# Nanobody swaps against a SnoaL-like domain-containing protein

The nanobody covers a surface of helix, strand and loop on its target, a SnoaL-like domain-containing protein from Pseudonocardiaceae. Phenylalanines and leucines lie there alongside acidic and other polar residues.

Target sequence: MTATPETWIGRYYELCGAKDIDRAMEFWAPEGVLRFANFDPLVGRELIHSTLSELVNSWVKETHTLLNLWELTGGLVAFEMDVAFDRHDGQHVSVPGAAVCRVDGERFLEQRIYVDMAPVFAATAGV

Starting nanobody: DVQLQASGGGSVQAGGSLRLSCVASQNLSSGYLLGWYRQVPGSQRERVALIMAGLTDYAGSVEGRFTISRDNAKNSIYLQMNNLKPEDSAVYYCRAQYGPAYWGQGTQVTVSS

Structure prediction before any mutation:
Amino acid sequence: MTATPETWIGRYYELCGAKDIDRAMEFWAPEGVLRFANFDPLVGRELIHSTLSELVNSWVKETHTLLNLWELTGGLVAFEMDVAFDRHDGQHVSVPGAAVCRVDGERFLEQRIYVDMAPVFAATAGV
Amino acid sequence: DVQLQASGGGSVQAGGSLRLSCVASQNLSSGYLLGWYRQVPGSQRERVALIMAGLTDYAGSVEGRFTISRDNAKNSIYLQMNNLKPEDSAVYYCRAQYGPAYWGQGTQVTVSS
Repeated sequence: MTATPETWIGRYYELCGAKDIDRAMEFWAPEGVLRFANFDPLVGRELIHSTLSELVNSWVKETHTLLNLWELTGGLVAFEMDVAFDRHDGQHVSVPGAAVCRVDGERFLEQRIYVDMAPVFAATAGV
Repeated sequence: DVQLQASGGGSVQAGGSLRLSCVASQNLSSGYLLGWYRQVPGSQRERVALIMAGLTDYAGSVEGRFTISRDNAKNSIYLQMNNLKPEDSAVYYCRAQYGPAYWGQGTQVTVSS
């Protein structure tokens, strides 16, 4: 019996926020594709693993808050989230995001994340 | 403050290759959005390539021909430019941003027909 998409996707992002990328990879198909923001796609779980393992060290902390999730036919899942970043320079930045995923069981075949990362890199927020 | 020194420019024939280097005055840890931009006189600087950790992004005009990379041990970013075209002629600037943005002083690339 599989958990609902809201539950296992929430668990996936909880692991990413904890920087436990090794366990997070259990939620990826071997040939999974991650499309993050405007960056080139990462093709294959091995490349996703190595890339995310480095990326999570870019911030002190990431916090994902899953908001709305829609489970559609054909293994399609869409959702909204807020992503909060605690930067190494002491700044806290939150941005909204959305994702469209193709899933099989409790695994991503593809995850396309729509997010504007420009505010995350900005000099200061709220100055 | 981060100081960036770009080098590796020069003159080549169309179809040739160059490798640009940019050395930072300090470690560019994860979190920096690093990149190369280029500018011809009278125009705005335009994005050529960005890298953050292992994530890359390329302008359409250079995709498949240019490769951005970094070497954390050498505090360096690189741009490998293959199959160069006359329209790639510009001053190339490296950039690093994590909060403030810092720019290198540029290196000239000239591609002749």

All structures and binding effects described here are computed, and none is measured. Numbering runs sequentially along each chain and follows no antibody scheme. Each round makes one swap in the parent sequence, meaning the best design so far.

## Round 1: Y58→L

This CDR2 swap is predicted to be harmless but brings no gain, so it is not kept. The tyrosine only grazes target D40, and leucine does the same. Binder D57 also ends up near that aspartate, whose charge it shares.

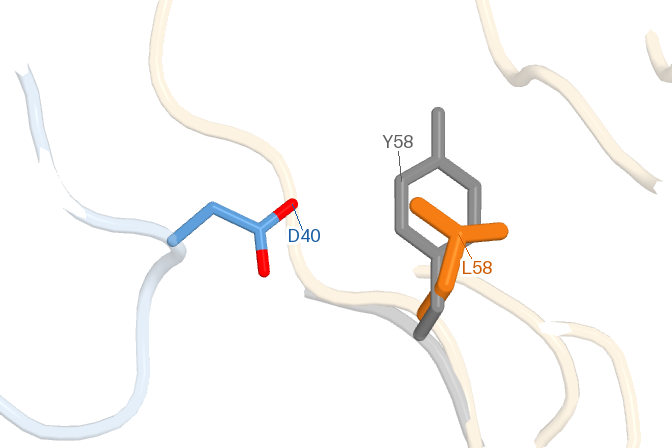
Y58→L beside target D40, with the old side chain in gray, the new one in orange and the target in blue. These views use one predicted model apiece and draw its polar contacts as dashes; the text follows the consensus of the predictions, so the two can differ.

## Round 2: L55→I

Isoleucine at binder position 55, in CDR2, gives a large predicted loss and is dropped. The leucine nestles against target F36, F39, L42, T51 and L55, whereas the variant cannot be placed reliably. Both side chains are hydrophobic and of equal size, which suggests that the site is sensitive to where they branch.

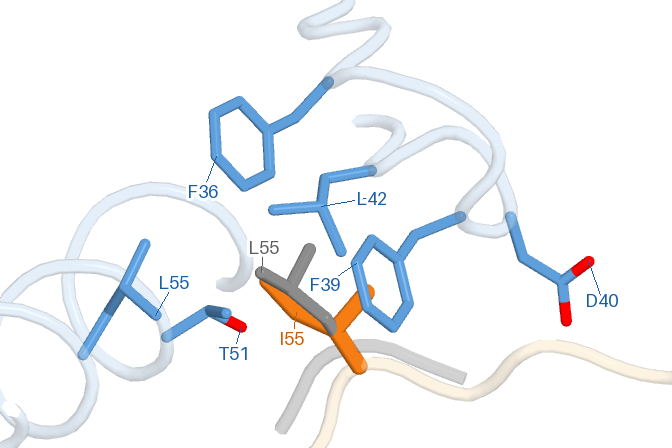
Binder L55→I with target F36, F39, L42, T51 and L55.

## Round 3: Y58→R

Y58→R outperforms the parent sequence in silico and is carried forward. Where tyrosine hardly reached target D40, arginine forms a salt bridge with it, and an unfavorable approach between binder E63 and the same aspartate disappears. Since leucine here made no difference, the gain probably comes from adding the positive charge more than from removing the ring.

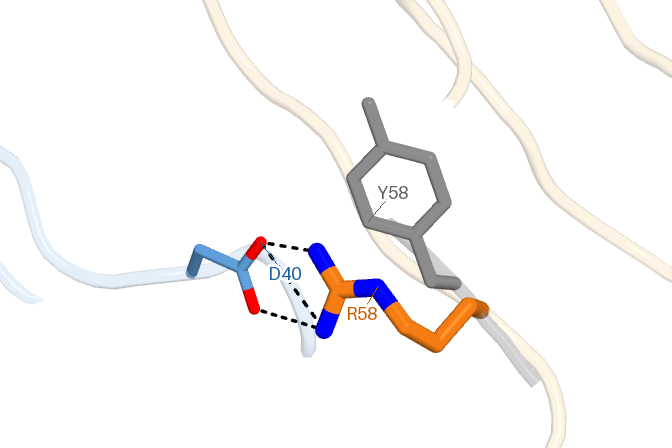
Y58→R next to target D40.

## Round 4: P100→I

The CDR3 swap P100→I is expected neither to help nor to hurt, and proline stays. Either residue just brushes target A123, so the larger hydrophobic side chain seems to find little to cover.

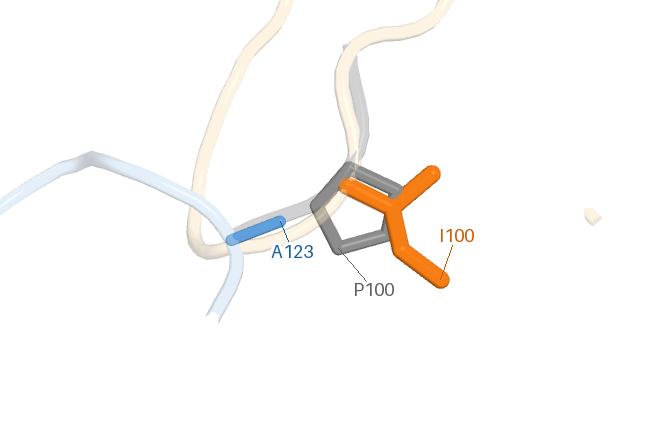
P100→I near target A123.

## Round 5: M52→W

Tryptophan at CDR2 position 52 brings a predicted gain and joins the parent sequence. Methionine rests against target F39, L55 and F121. The indole keeps those neighbors, extends to target F36, S58, W59 and M117, and hydrogen-bonds to that serine. Fuller occupation of this aromatic-rich patch plausibly outweighs the contact lost between binder L55 and target T51.

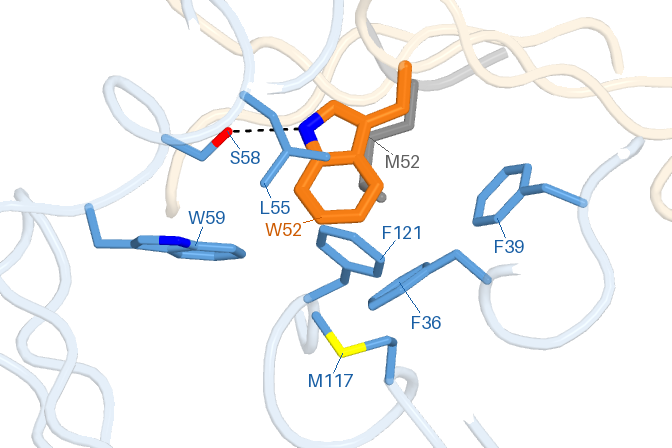
M52→W among target F36, F39, L55, S58, W59, M117 and F121.

## Round 6: L55→I

Tried with binder W52 in place, L55→I underperforms in silico, and leucine is retained. Isoleucine still meets target F39 and L42 but misses F36, perhaps because its bulk sits closer to the backbone. Elsewhere, binder L50 reaches target F39, binder R95 hydrogen-bonds to the backbone of target F121, and the backbone of binder G99 bonds to target R87. These additions apparently do not compensate.

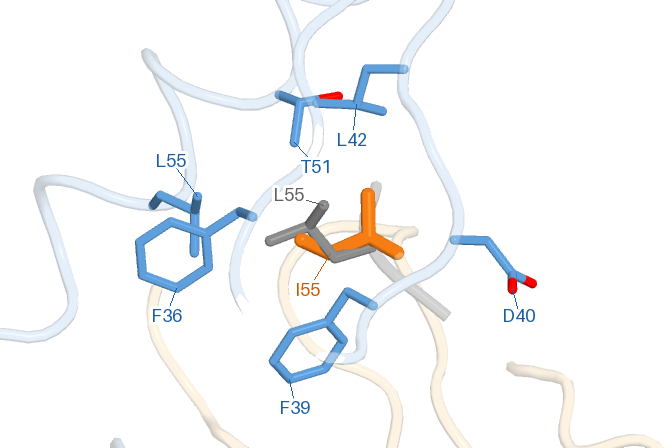
Binder L55→I with target F36, F39, D40 and L42.

## Round 7: L55→N

Asparagine at binder position 55 is predicted to be very harmful and is discarded. No trustworthy pose emerges to compare with leucine's contacts to target F36, F39 and L42. An amide would probably give up water there without finding good hydrogen-bond partners.

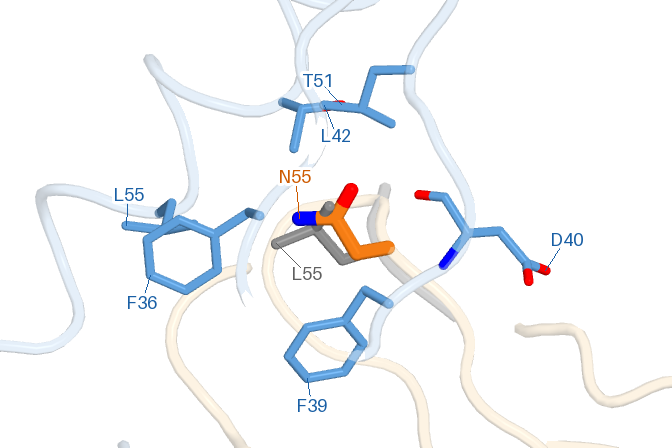
Binder L55→N, laid onto the earlier design's pose, with target F36, F39 and L42.

## Round 8: A53→I

A53→I in CDR2 is expected to hurt, so alanine remains. Isoleucine adds target T51 to alanine's contacts with target E54 and L55, but the backbone of binder G31 loses its hydrogen bond to target S58. The extra bulk may nudge the binder's loops away from this helix.

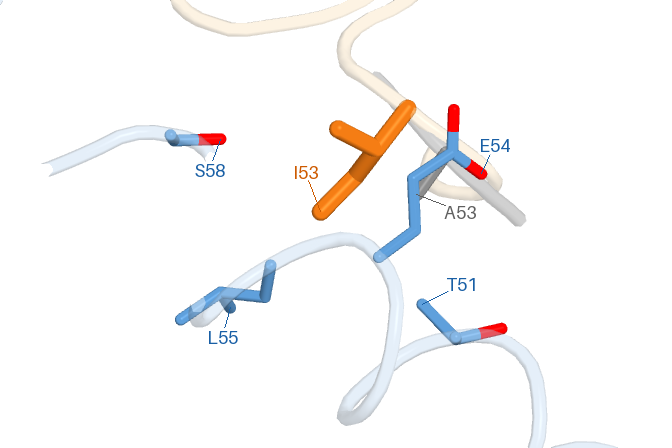
A53→I beside target T51, E54, L55 and S58.

## Round 9: G31→Y

Tyrosine at CDR1 position 31 performs about like the parent sequence in silico and is not adopted. It trades glycine's backbone hydrogen bond to target S58 for packing against target N57, S58 and H88. Binder S30 gains contact with target E54, and binder L55 with target T51 and L55, but the salt bridge from binder R70 to target E54 breaks. The gains and losses appear to cancel.

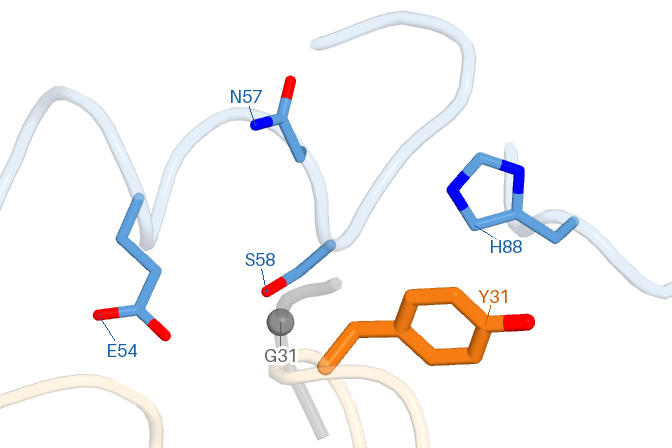
G31→Y with target E54, N57, S58 and H88.

## Round 10: S30→I

No clear predicted change follows from S30→I in CDR1, and serine stays. The serine skims target E54, N57 and S58, while isoleucine settles against the first two. Binder L55 also picks up target T51 and L55, but the loss of binder G31's hydrogen bond to target S58 may offset the added packing.

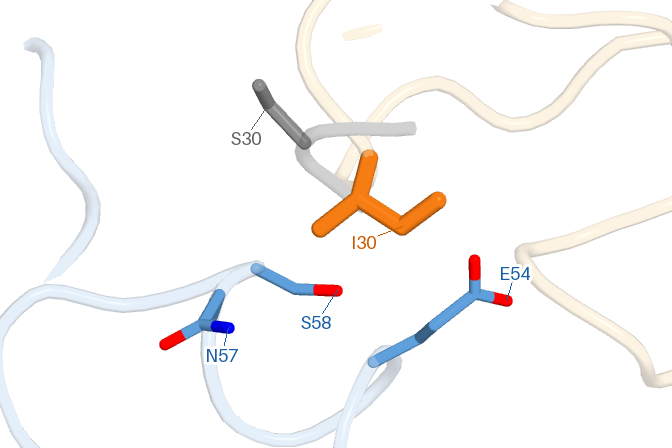
S30→I near target E54, N57 and S58.

## Round 11: W52→Q

W52→Q underperforms by a wide margin in silico, so tryptophan is kept. Glutamine still hydrogen-bonds to target S58 and touches target L55 and F121, but it no longer reaches F36, F39, W59 or M117. Binder L55 regains target T51 and L55 without rescuing the design. Because the hydrogen bond survives, tryptophan's value seems to lie mainly in its broad nonpolar surface.

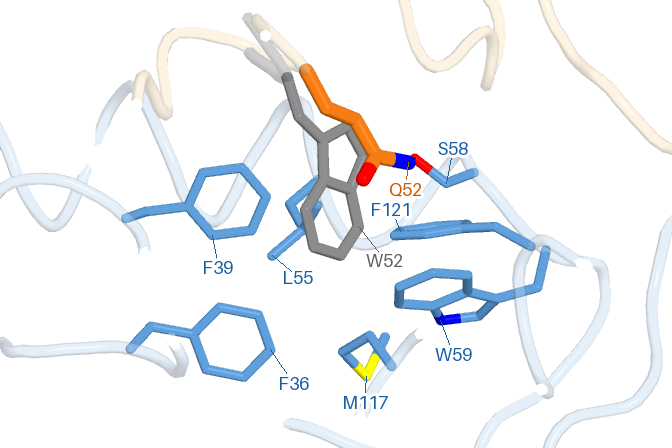
W52→Q among target F36, F39, L55, S58, W59, M117 and F121.

## Round 12: L55→E

A large predicted loss comes with glutamate at binder position 55, and the swap is rejected. The variant's placement is too uncertain to assign contacts. A carboxylate would likely be costly to bury where leucine meets target F36, F39 and L42, especially with target D40 nearby.

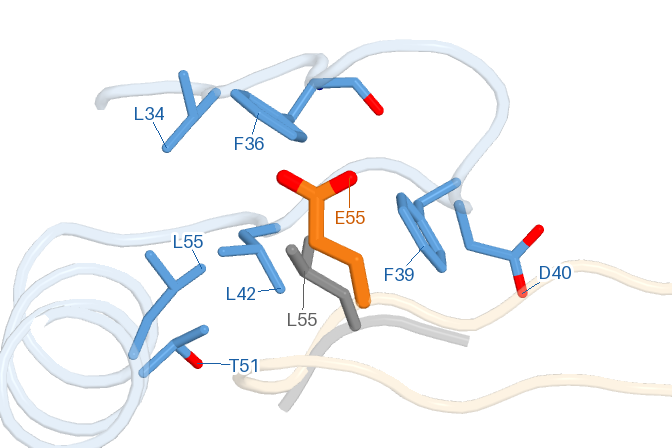
Binder L55→E, laid onto the earlier design's pose, with target F36, F39, D40 and L42.

## Round 13: G99→A

G99→A in CDR3 is predicted to be neutral and is not carried forward. Glycine lies at the fringe of target R87, D89 and F121 to A123, and alanine makes firmer contact with target D89. A methyl group against a charged loop residue presumably offers little.

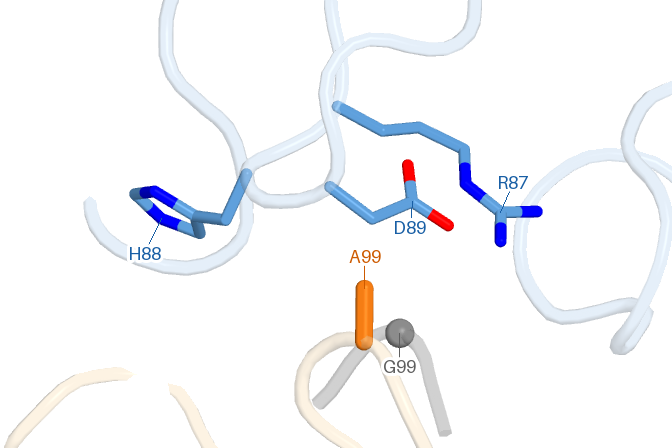
G99→A beside target R87, H88 and D89.

## Round 14: A53→P

Proline at binder position 53 is expected to hurt badly, leaving the parent sequence unchanged. It touches target E54 and L55 just as alanine does, so its own contacts do not explain the result. Binder R95 gains a hydrogen bond to the backbone of target F121, while binder L55 loses target F36. Proline's constrained backbone may distort CDR2 enough to unseat that leucine.

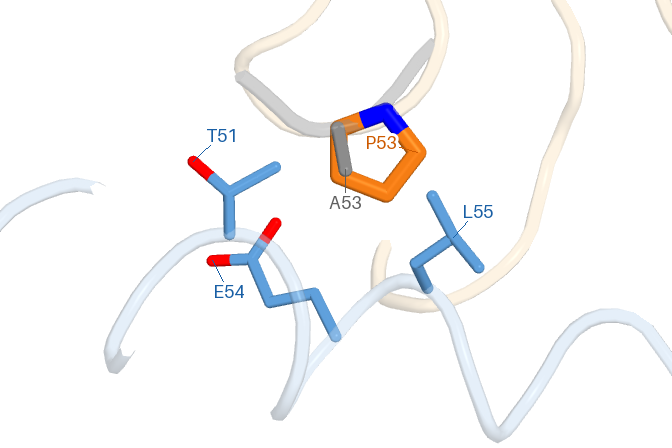
A53→P with target T51, E54 and L55.

## Round 15: T56→N

The CDR2 swap T56→N is level with the parent sequence in silico, and threonine stays. Asparagine preserves the backbone-to-backbone hydrogen bond with target D40 but drops threonine's additional bond to it. Binder A53 loses target L55, and the backbone of binder G99 bonds to target R87. Threonine's extra bond is thus probably minor, or is compensated here.

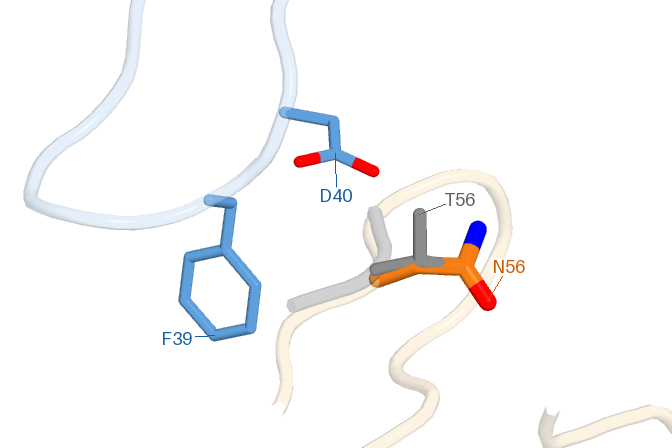
T56→N next to target F39 and D40.

## Round 16: P100→I

On the parent sequence carrying W52 and R58, P100→I yields neither a predicted gain nor a loss and is set aside. A glancing contact with target D89 gives way to an equally light one with target A123. Binder G99 forms a backbone-to-backbone hydrogen bond with that alanine, to no evident benefit.

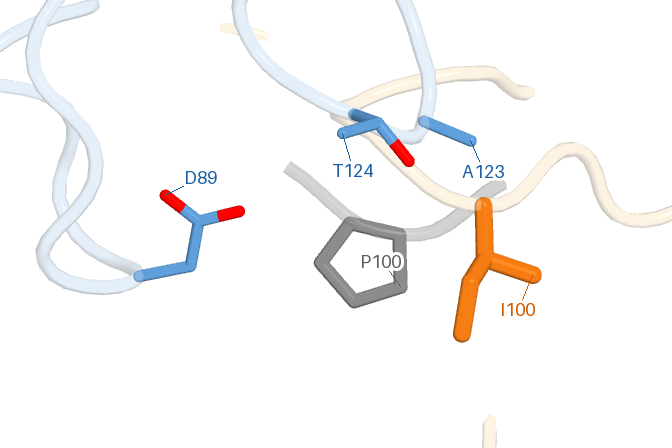
P100→I near target D89, A123 and T124.

## Round 17: S29→T

Threonine at CDR1 position 29 is expected to make little difference, so serine remains. Both side chains scarcely reach target E54, and the added methyl group probably contributes nothing at this edge of the interface.

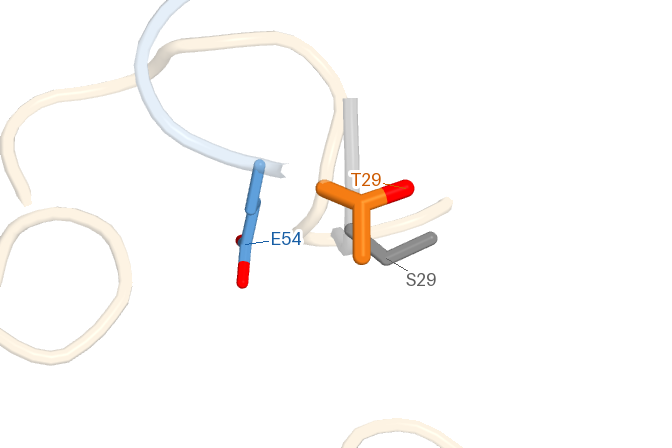
S29→T beside target E54.

## Round 18: L55→P

Binder L55→P is predicted to be severely harmful and is dropped. The variant has no dependable modelled position on the target. Proline would likely lack leucine's reach toward target F36, F39 and L42, and it may also bend CDR2.

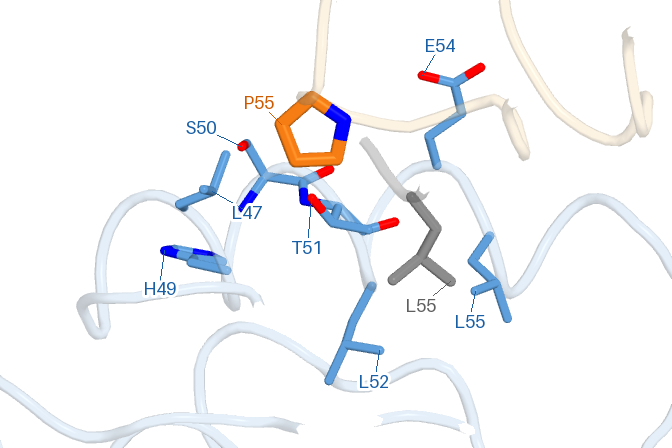
Binder L55→P, laid onto the earlier design's pose, with target T51, L52, E54 and L55.

## Round 19: Y98→R

Arginine at CDR3 position 98 is predicted to be helpful and enters the parent sequence. The tyrosine lies against target S58 and H88, with hydrogen bonds to that histidine and to the backbone of target N57. Arginine keeps the packing but loses the hydrogen bonds, so the contacts do not account for the gain. Longer-range attraction to acidic target residues such as D89 is possible, though no salt bridge appears.

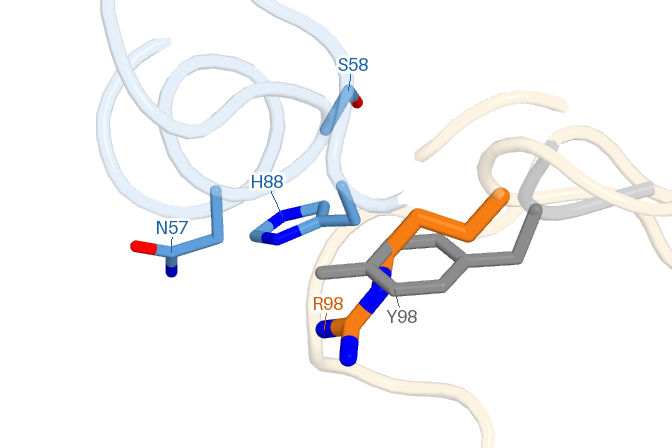
Y98→R with target N57, S58 and H88.

## M52→W, Y58→R and Y98→R together

The best design overall carries these three swaps. It far outperforms the starting nanobody in silico, and its interface is predicted with confidence.

Final nanobody: DVQLQASGGGSVQAGGSLRLSCVASQNLSSGYLLGWYRQVPGSQRERVALIWAGLTDRAGSVEGRFTISRDNAKNSIYLQMNNLKPEDSAVYYCRAQRGPAYWGQGTQVTVSS

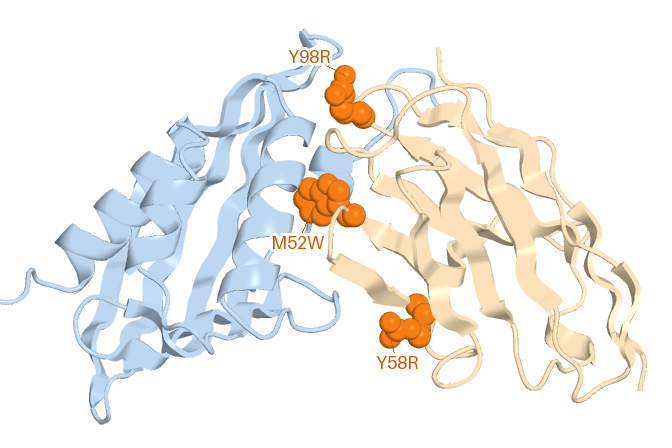
The whole final complex, with the target in pale blue, the binder in pale orange and the side chains from M52→W, Y58→R and Y98→R as orange spheres.

## What this target wants from a binder

The predictions favor a hydrophobic anchor in CDR2. Binder position 52 does best with a large aromatic side chain spanning target F36, F39, W59, M117 and F121. Binder position 55 prefers leucine against target F36, F39 and L42, and position 53 prefers a small alanine beside the target helix.

Around that anchor, the predictions favor arginine at binder position 58, which pairs with target D40 much as framework R70 pairs with target E54. They also favor arginine at binder position 98, for reasons that remain unclear. The swaps tried at binder positions 29, 30, 31, 56, 99 and 100 are tolerated without predicted benefit, even when they add contacts.

The binder changes to avoid, by these predictions, are a smaller polar residue at 52, extra bulk or proline at 53, and a polar residue, an acidic one, proline or even isoleucine at 55.